The target is a helix-turn-helix domain-containing protein from Nostocales.

Target sequence: MKLNSLGYSARPTLDNYSCQEIAQVLQLNFSTVTRWVKRGWLKATRRSARHYQIRRWHLKQFFENPPQSIKKRIAALDTEAINYLLGRKA

Starting nanobody, numbered sequentially rather than by an antibody scheme: QVQLVESGGGLVRTGGSLRLSCAASGSIFFDLFLKWYRQAPGLQREWIATIWADGSVVYASSVEGRFTGSRENEETVYLYLNNLEPEDTAVYYCEVFDFDYSRTYWGQGTQVTVSS

A model of the two together, with the target as the first chain:
Amino acid sequence: MKLNSLGYSARPTLDNYSCQEIAQVLQLNFSTVTRWVKRGWLKATRRSARHYQIRRWHLKQFFENPPQSIKKRIAALDTEAINYLLGRKA
Amino acid sequence: QVQLVESGGGLVRTGGSLRLSCAASGSIFFDLFLKWYRQAPGLQREWIATIWADGSVVYASSVEGRFTGSRENEETVYLYLNNLEPEDTAVYYCEVFDFDYSRTYWGQGTQVTVSS
Repeated sequence: MKLNSLGYSARPTLDNYSCQEIAQVLQLNFSTVTRWVKRGWLKATRRSARHYQIRRWHLKQFFENPPQSIKKRIAALDTEAINYLLGRKA
Repeated sequence: QVQLVESGGGLVRTGGSLRLSCAASGSIFFDLFLKWYRQAPGLQREWIATIWADGSVVYASSVEGRFTGSRENEETVYLYLNNLEPEDTAVYYCEVFDFDYSRTYWGQGTQVTVSS
């Protein structure tokens, strides 16, 4: 897996991610990640009228037990990309 | 230091069965998931199954219905290979993500050879 062109801005120094950052690292459409939030599968905190922040802890919980309907899709994701989102600390 | 060891491979006839295991040296928890892959000579590594923390398993279509994954405990998982075909011949690997150490671990692999 390669880091995107926004490598520094995608690093989780504050243990939070935007939906856009998650989508970029996982190589998914932005709408896919926002759907996870809107369905209540991926917990997020609304920081303003237009922005969600996803804590790393909640992203971990999501990957541990995703809804059955998307388990196969999650299983196909690059483990290194998931590791980047969940495992690295500044 | 954590190491993963795959075992249970061998030579079997077409239609035969094997049980592969993936065991951690040391105490690690499979907090997220464990993935099984296989690689035949000259081919790219193929994902075949993922065992989730809740014990559920998802499979690649090439092995669904024939392979069954299970979690024995916090340190050991199995992959049951049934109705094996020559095309299943490969080195089988497990990969685990250890959330506490923020690391991905691989084993050295176990050879499965299916004769006609």

All structures and binding outcomes described here are computed predictions, not laboratory measurements.

The binder substitutions S56->L and S102->Y can be regarded as a predicted downgrade to binding. In the parent sequence, S56 in CDR2 hydrogen-bonds to target K71, and S102 in CDR3 rests against target G87. Leucine cannot supply that hydrogen bond, and tyrosine may be too bulky so near the target backbone, but the variant has no reliable modelled pose in which to check either inference.

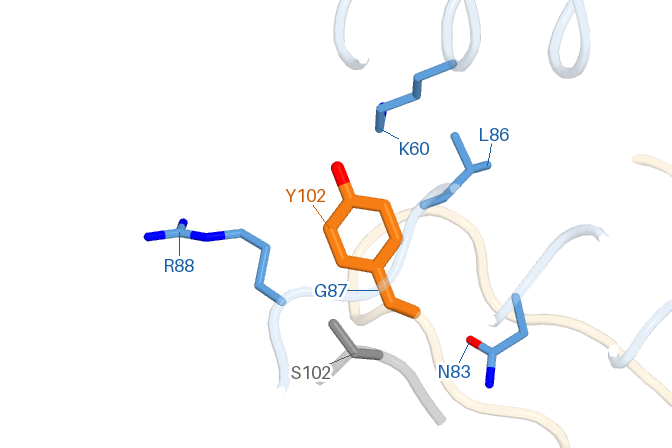
Binder S102->Y near target N83, L86, G87 and R88, with the old side chain in gray, the new one in orange and target residues in blue. Throughout, dashed lines are the polar contacts of just the one model drawn; the discussion ignores those that don't recur across predictions.

The binder next receives F33->I, D54->I and F99->R, and the predicted outcome is a decline in binding. Binder F33 only grazes the target, whereas D54 forms a salt bridge with target K71 and F99 lies against target K60 and L86. The variant cannot be placed with confidence. Losing the salt bridge and bringing arginine near a target lysine are both plausible costs.

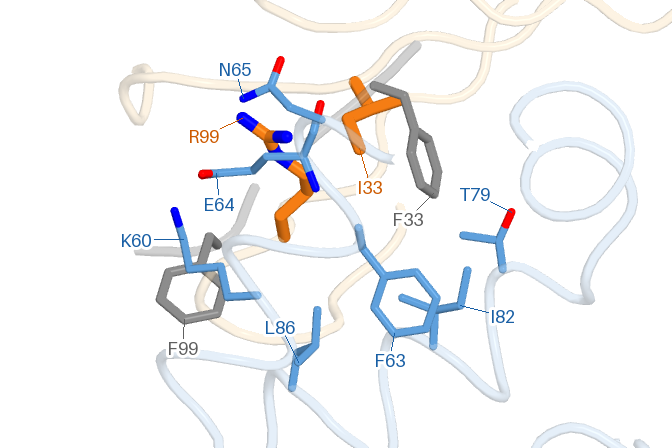
F99->R and F33->I, superimposed on the parent pose, with target K60, T79, I82 and L86.

Should the binder carry F33->W, Y59->S and S102->K, its affinity is expected to fall. Binder Y59 hydrogen-bonds to target K72 through its backbone, which serine could also do, although the ring may help support CDR2. The other substitutions add bulk near target I82 and G87. With the new pose uncertain, the cause remains open.

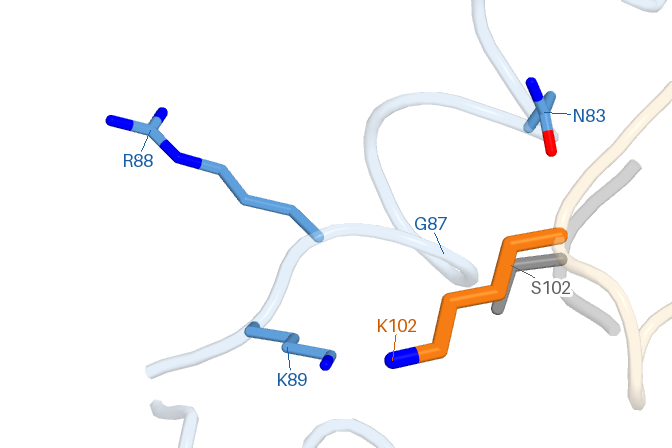
S102->K with target N83, G87, R88 and K89.

The pair V58->E and T104->H amounts to a computed downgrade. Binder V58 lies against target K71 and K72, while T104 makes marginal contact with target T79 and E80. Glutamate might seem a natural partner for the lysines, yet no dependable pose emerges. One possibility is that this position faces their hydrocarbon stems, where a charge would be poorly accommodated.

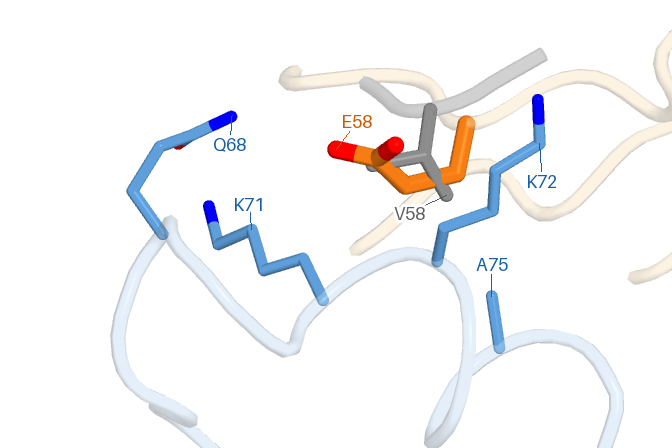
V58->E with target Q68, K71, K72 and A75.

When F30->G, F99->W and T104->V are introduced, the outcome is a large predicted improvement. In CDR3, W99 presents a larger ring to target K60 and L86, and V104 packs against target T79, E80 and N83, where threonine made little contact. Exchanging a hydroxyl for a methyl probably favors this closer fit. Binder position 30, in CDR1, has no persistent contact before or after. Elsewhere, binder W47 and T50 gain hydrogen bonds to the backbone of target A75, while the salt bridge from binder D54 to target K71 is lost. No substitution can be credited alone, and all three enter the parent sequence.

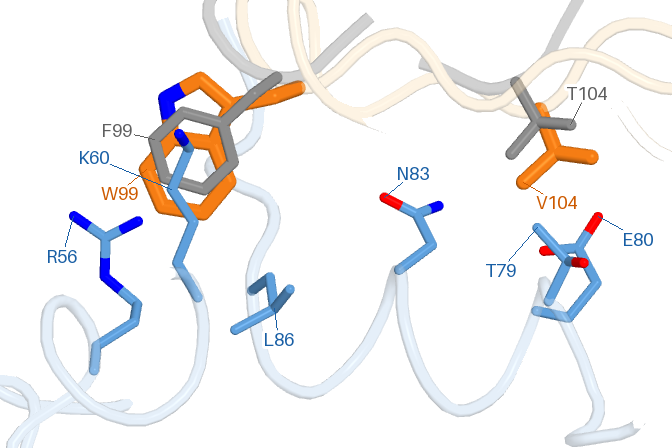
F99->W and T104->V with target K60, T79, E80, N83 and L86.

Should this new parent acquire D31->Q and V104->K, its modelled affinity falls sharply. Binder position 31 loses its faint contact with target K60 and E64. K104 forms a salt bridge with target E80 but gives up the packing against target N83, and binder W47 loses its hydrogen bond to target A75. The added ion pair apparently does not compensate for these losses.

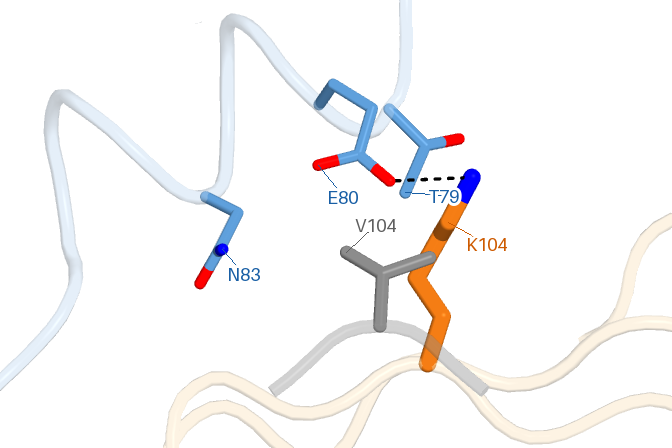
V104->K with target T79, E80 and N83.

F33->W with S102->R is best read as a predicted downgrade. Binder W33 keeps the contact with target I82 and also reaches target F63. R102 retains a backbone hydrogen bond to target N83 but lacks the bond that serine makes to the backbone of target R88, and the bond from binder W47 to target A75 also disappears. These polar losses may outweigh the extra aromatic contact.

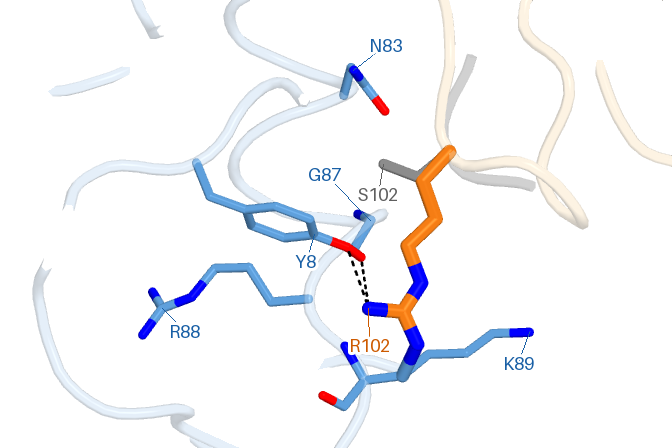
S102->R with target N83, G87, R88 and K89.

CDR3 is then altered by E95->L and W99->T, and the computed result is a steep decline. Binder L95 still touches target T79 but cannot hydrogen-bond to it as glutamate does. T99 gains a hydrogen bond to target E64 while losing contact with target L86, and binder W47 and T50 both release the backbone of target A75. New salt bridges, including one from binder D100 to target K60, do not rescue the variant.

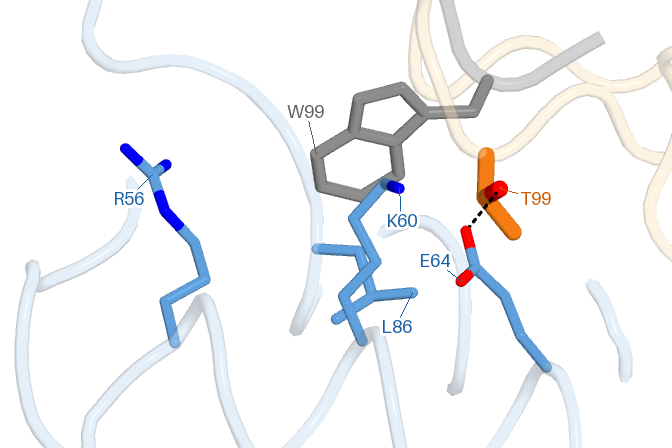
W99->T with target R56, K60, E64 and L86.

If the binder carries F33->I, S56->G and F97->Y, its affinity is predicted to drop. I33 no longer packs against target I82, and G56 has no hydroxyl to offer target K71. In CDR3, Y97 adds a hydrogen bond to target N83 but loses contact with target L86. Each position surrenders something, so the cost cannot be assigned to any one.

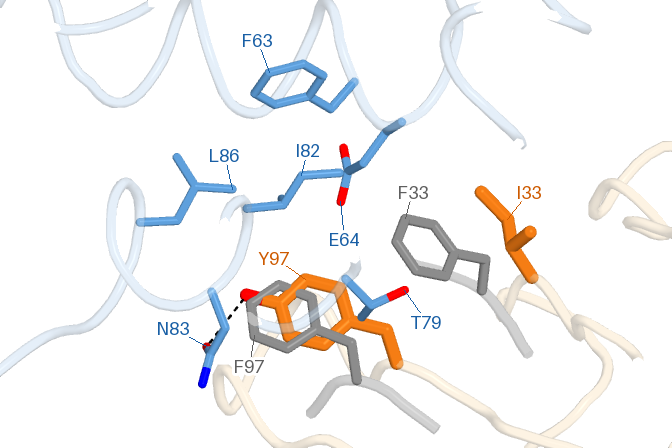
F97->Y and F33->I with target F63, T79, I82, N83 and L86.

Together, D31->A, E95->T and V104->Y represent a large downgrade in predicted binding. The parent's D31 is peripheral, but its E95 and V104 converge on target T79. Threonine is probably too short to preserve the glutamate's hydrogen bond, and tyrosine may overfill the space that valine occupies. The variant's pose is too uncertain to confirm this.

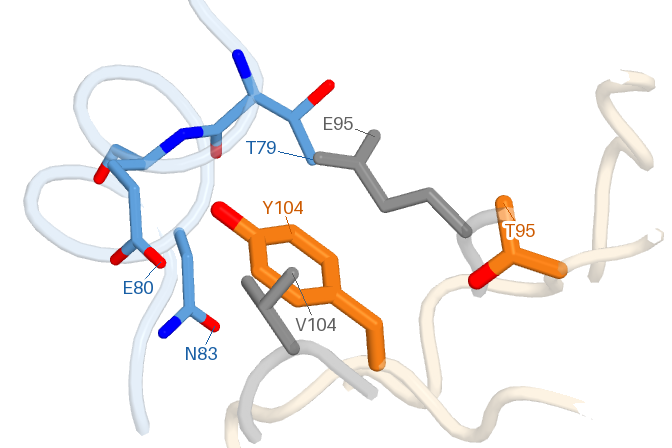
V104->Y and E95->T with target T79, E80 and N83.

The substitutions K35->L and F97->W are made, and modelled binding declines greatly. In the parent sequence, K35 hydrogen-bonds to target T79 and to the backbone of target A75 and L77, where a helix gives way to a loop. An ammonium group suits such exposed carbonyls, and leucine offers no equivalent. W97 may also crowd target T79 and N83, though no well-defined complex is obtained.

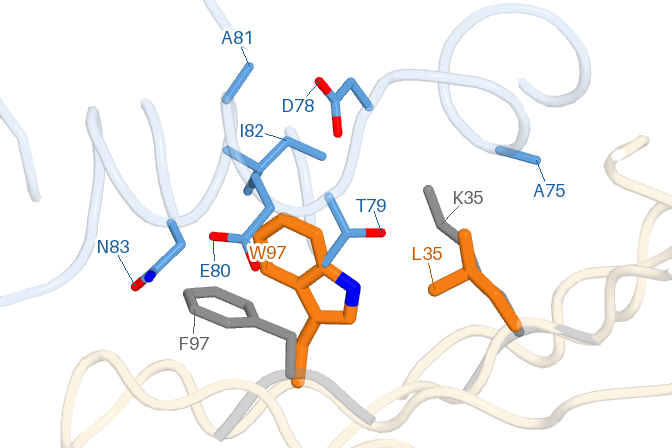
F97->W and K35->L, superimposed on the parent pose, with target A75, T79, I82 and N83.

Should the binder carry T50->E and F97->D, its expected affinity falls steeply. Binder T50 in CDR2 hydrogen-bonds to the backbone of target A75, probably as a donor, a role that glutamate cannot fill. Aspartate places a charge where the F97 ring covers target T79, N83 and L86. Burying either carboxylate is likely to be costly, although the variant's placement is unresolved.

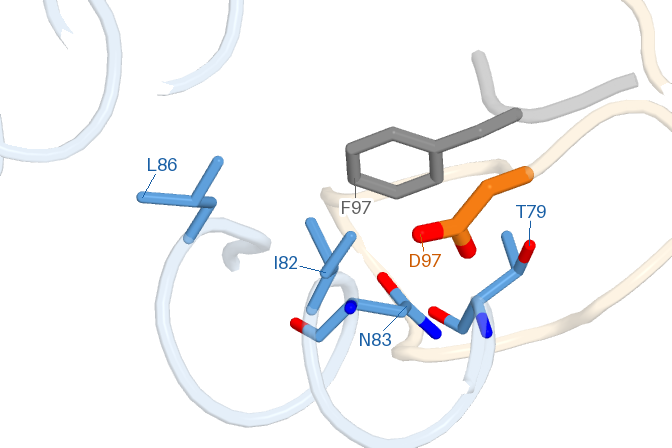
F97->D, superimposed on the parent pose, with target T79, I82, N83 and L86.

F97->L with Y101->R can be regarded as a predicted upgrade. Binder L97 keeps the contact with target N83 but not those with target T79 and L86, and position 101 has no lasting contact as either residue. The contacts therefore do not explain the gain, although they suggest that position 97 need not be aromatic. Both substitutions are carried into the parent sequence.

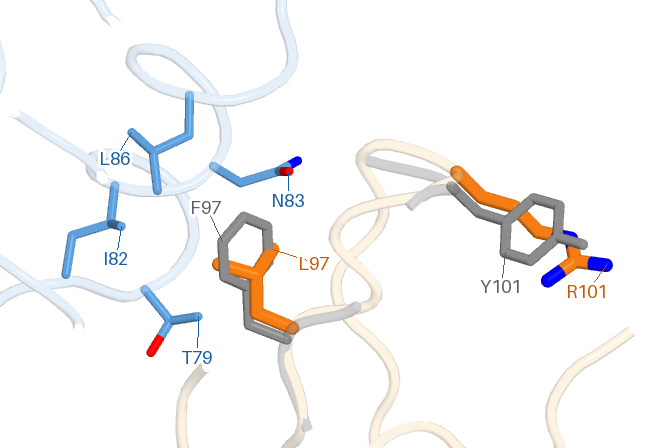
F97->L and Y101->R with target T79, I82, N83 and L86.

The binder is next given L32->Y and W52->K, and the outcome is a large predicted decline. In the parent, W52 in CDR2 spreads across target E64, P66, K71 and A75 and hydrogen-bonds to the backbone of target F63. Lysine replaces all this with a bond to the backbone of target E64, a residue that binder position 32 ceases to touch as tyrosine. Loss of the broad indole surface is a likely contributor.

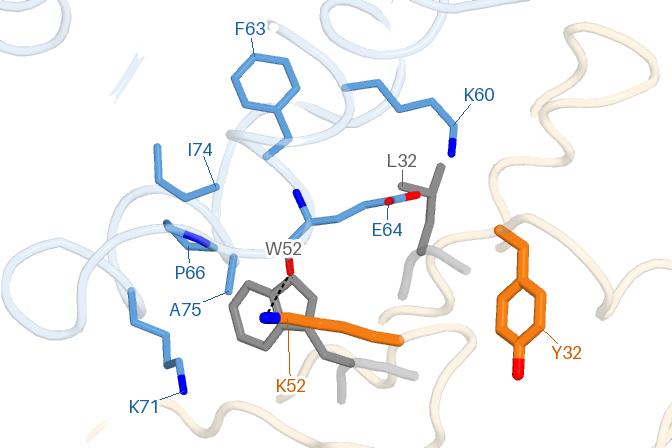
W52->K and L32->Y with target F63, E64, P66, K71 and A75.

If the binder carries V58->A and D100->L, its affinity is predicted to rise. A58 only brushes target K71, K72 and A75, against which valine packs, and position 100 makes no steady contact in either form. Binder L32, W47 and L97 gain contact with target K60, K72 and T79, respectively, while packing against target L86 and G87 is lost. A small resettling of the interface may thus be responsible. Both substitutions join the parent sequence.

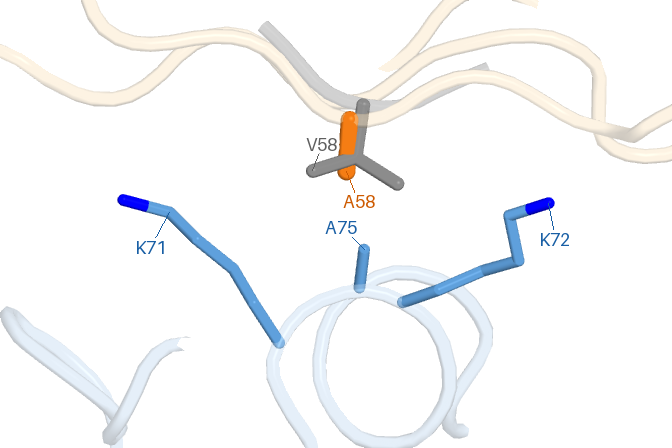
V58->A with target K71, K72 and A75.

The combination W52->L, S56->D and R103->G constitutes a large computed downgrade. Binder L52 retains only the contact with target K71, and W47 loses its hold on target K72 and the backbone of target A75. D56 forms a salt bridge with target K71, while binder position 103 remains marginal beside target N83. As with lysine at position 52, removing the tryptophan seems the likeliest cause, though it is not isolated.

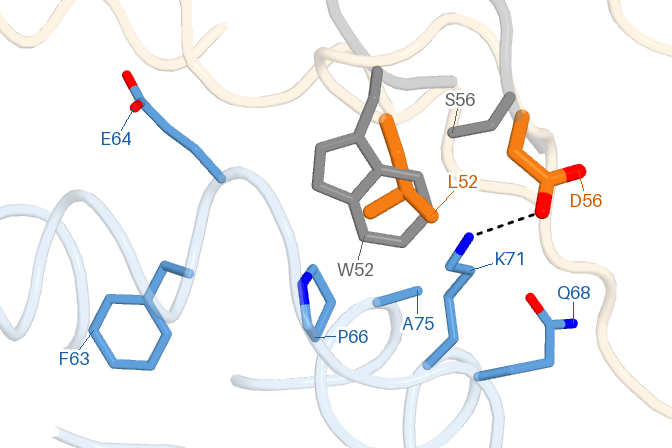
W52->L and S56->D with target F63, E64, P66, K71 and A75.

The best design overall carries F30->G, V58->A, F97->L, F99->W, D100->L, Y101->R and T104->V. It is predicted to bind far better than the starting nanobody, and its interface is modelled with confidence.

Final sequence: QVQLVESGGGLVRTGGSLRLSCAASGSIFGDLFLKWYRQAPGLQREWIATIWADGSVAYASSVEGRFTGSRENEETVYLYLNNLEPEDTAVYYCEVLDWLRSRVYWGQGTQVTVSS

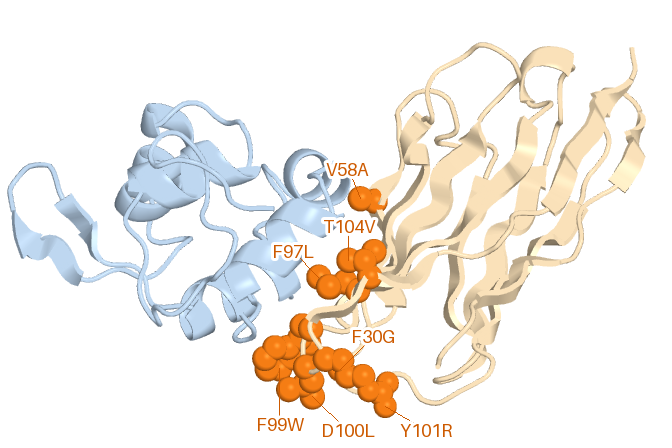
The final complex, with the target in pale blue, the binder in pale orange and side chains that differ from the start as orange spheres.

The predictions favor a binder that combines hydrogen bonds to the target backbone with close nonpolar packing, although every variant changes several positions and individual preferences remain inferences. Binder K35, W47 and T50 supply donors around target A75 and L77, and E95 provides an acceptor for target T79. Tryptophan at binder position 52 covers the patch around target P66, while binder S56, S61 and E64 give polar partners to target K71 and K72. In CDR3, the favored side chains are tryptophan at 99, against target K60, and compact aliphatic residues at 97 and 104, along the target helix bearing T79 and N83. Binder F33 and S102 are best retained, and alanine suffices at 58.

The predictions disfavor variants that strip hydrogen-bonding groups from binder positions 35, 56 or 95, remove the rings at 52 or 99, enlarge 102, or place charge at 50, 58, 97 or 104. Added salt bridges repeatedly accompany weaker predicted binding, so they are not worth pursuing at the expense of packing and hydrogen bonds to the target backbone.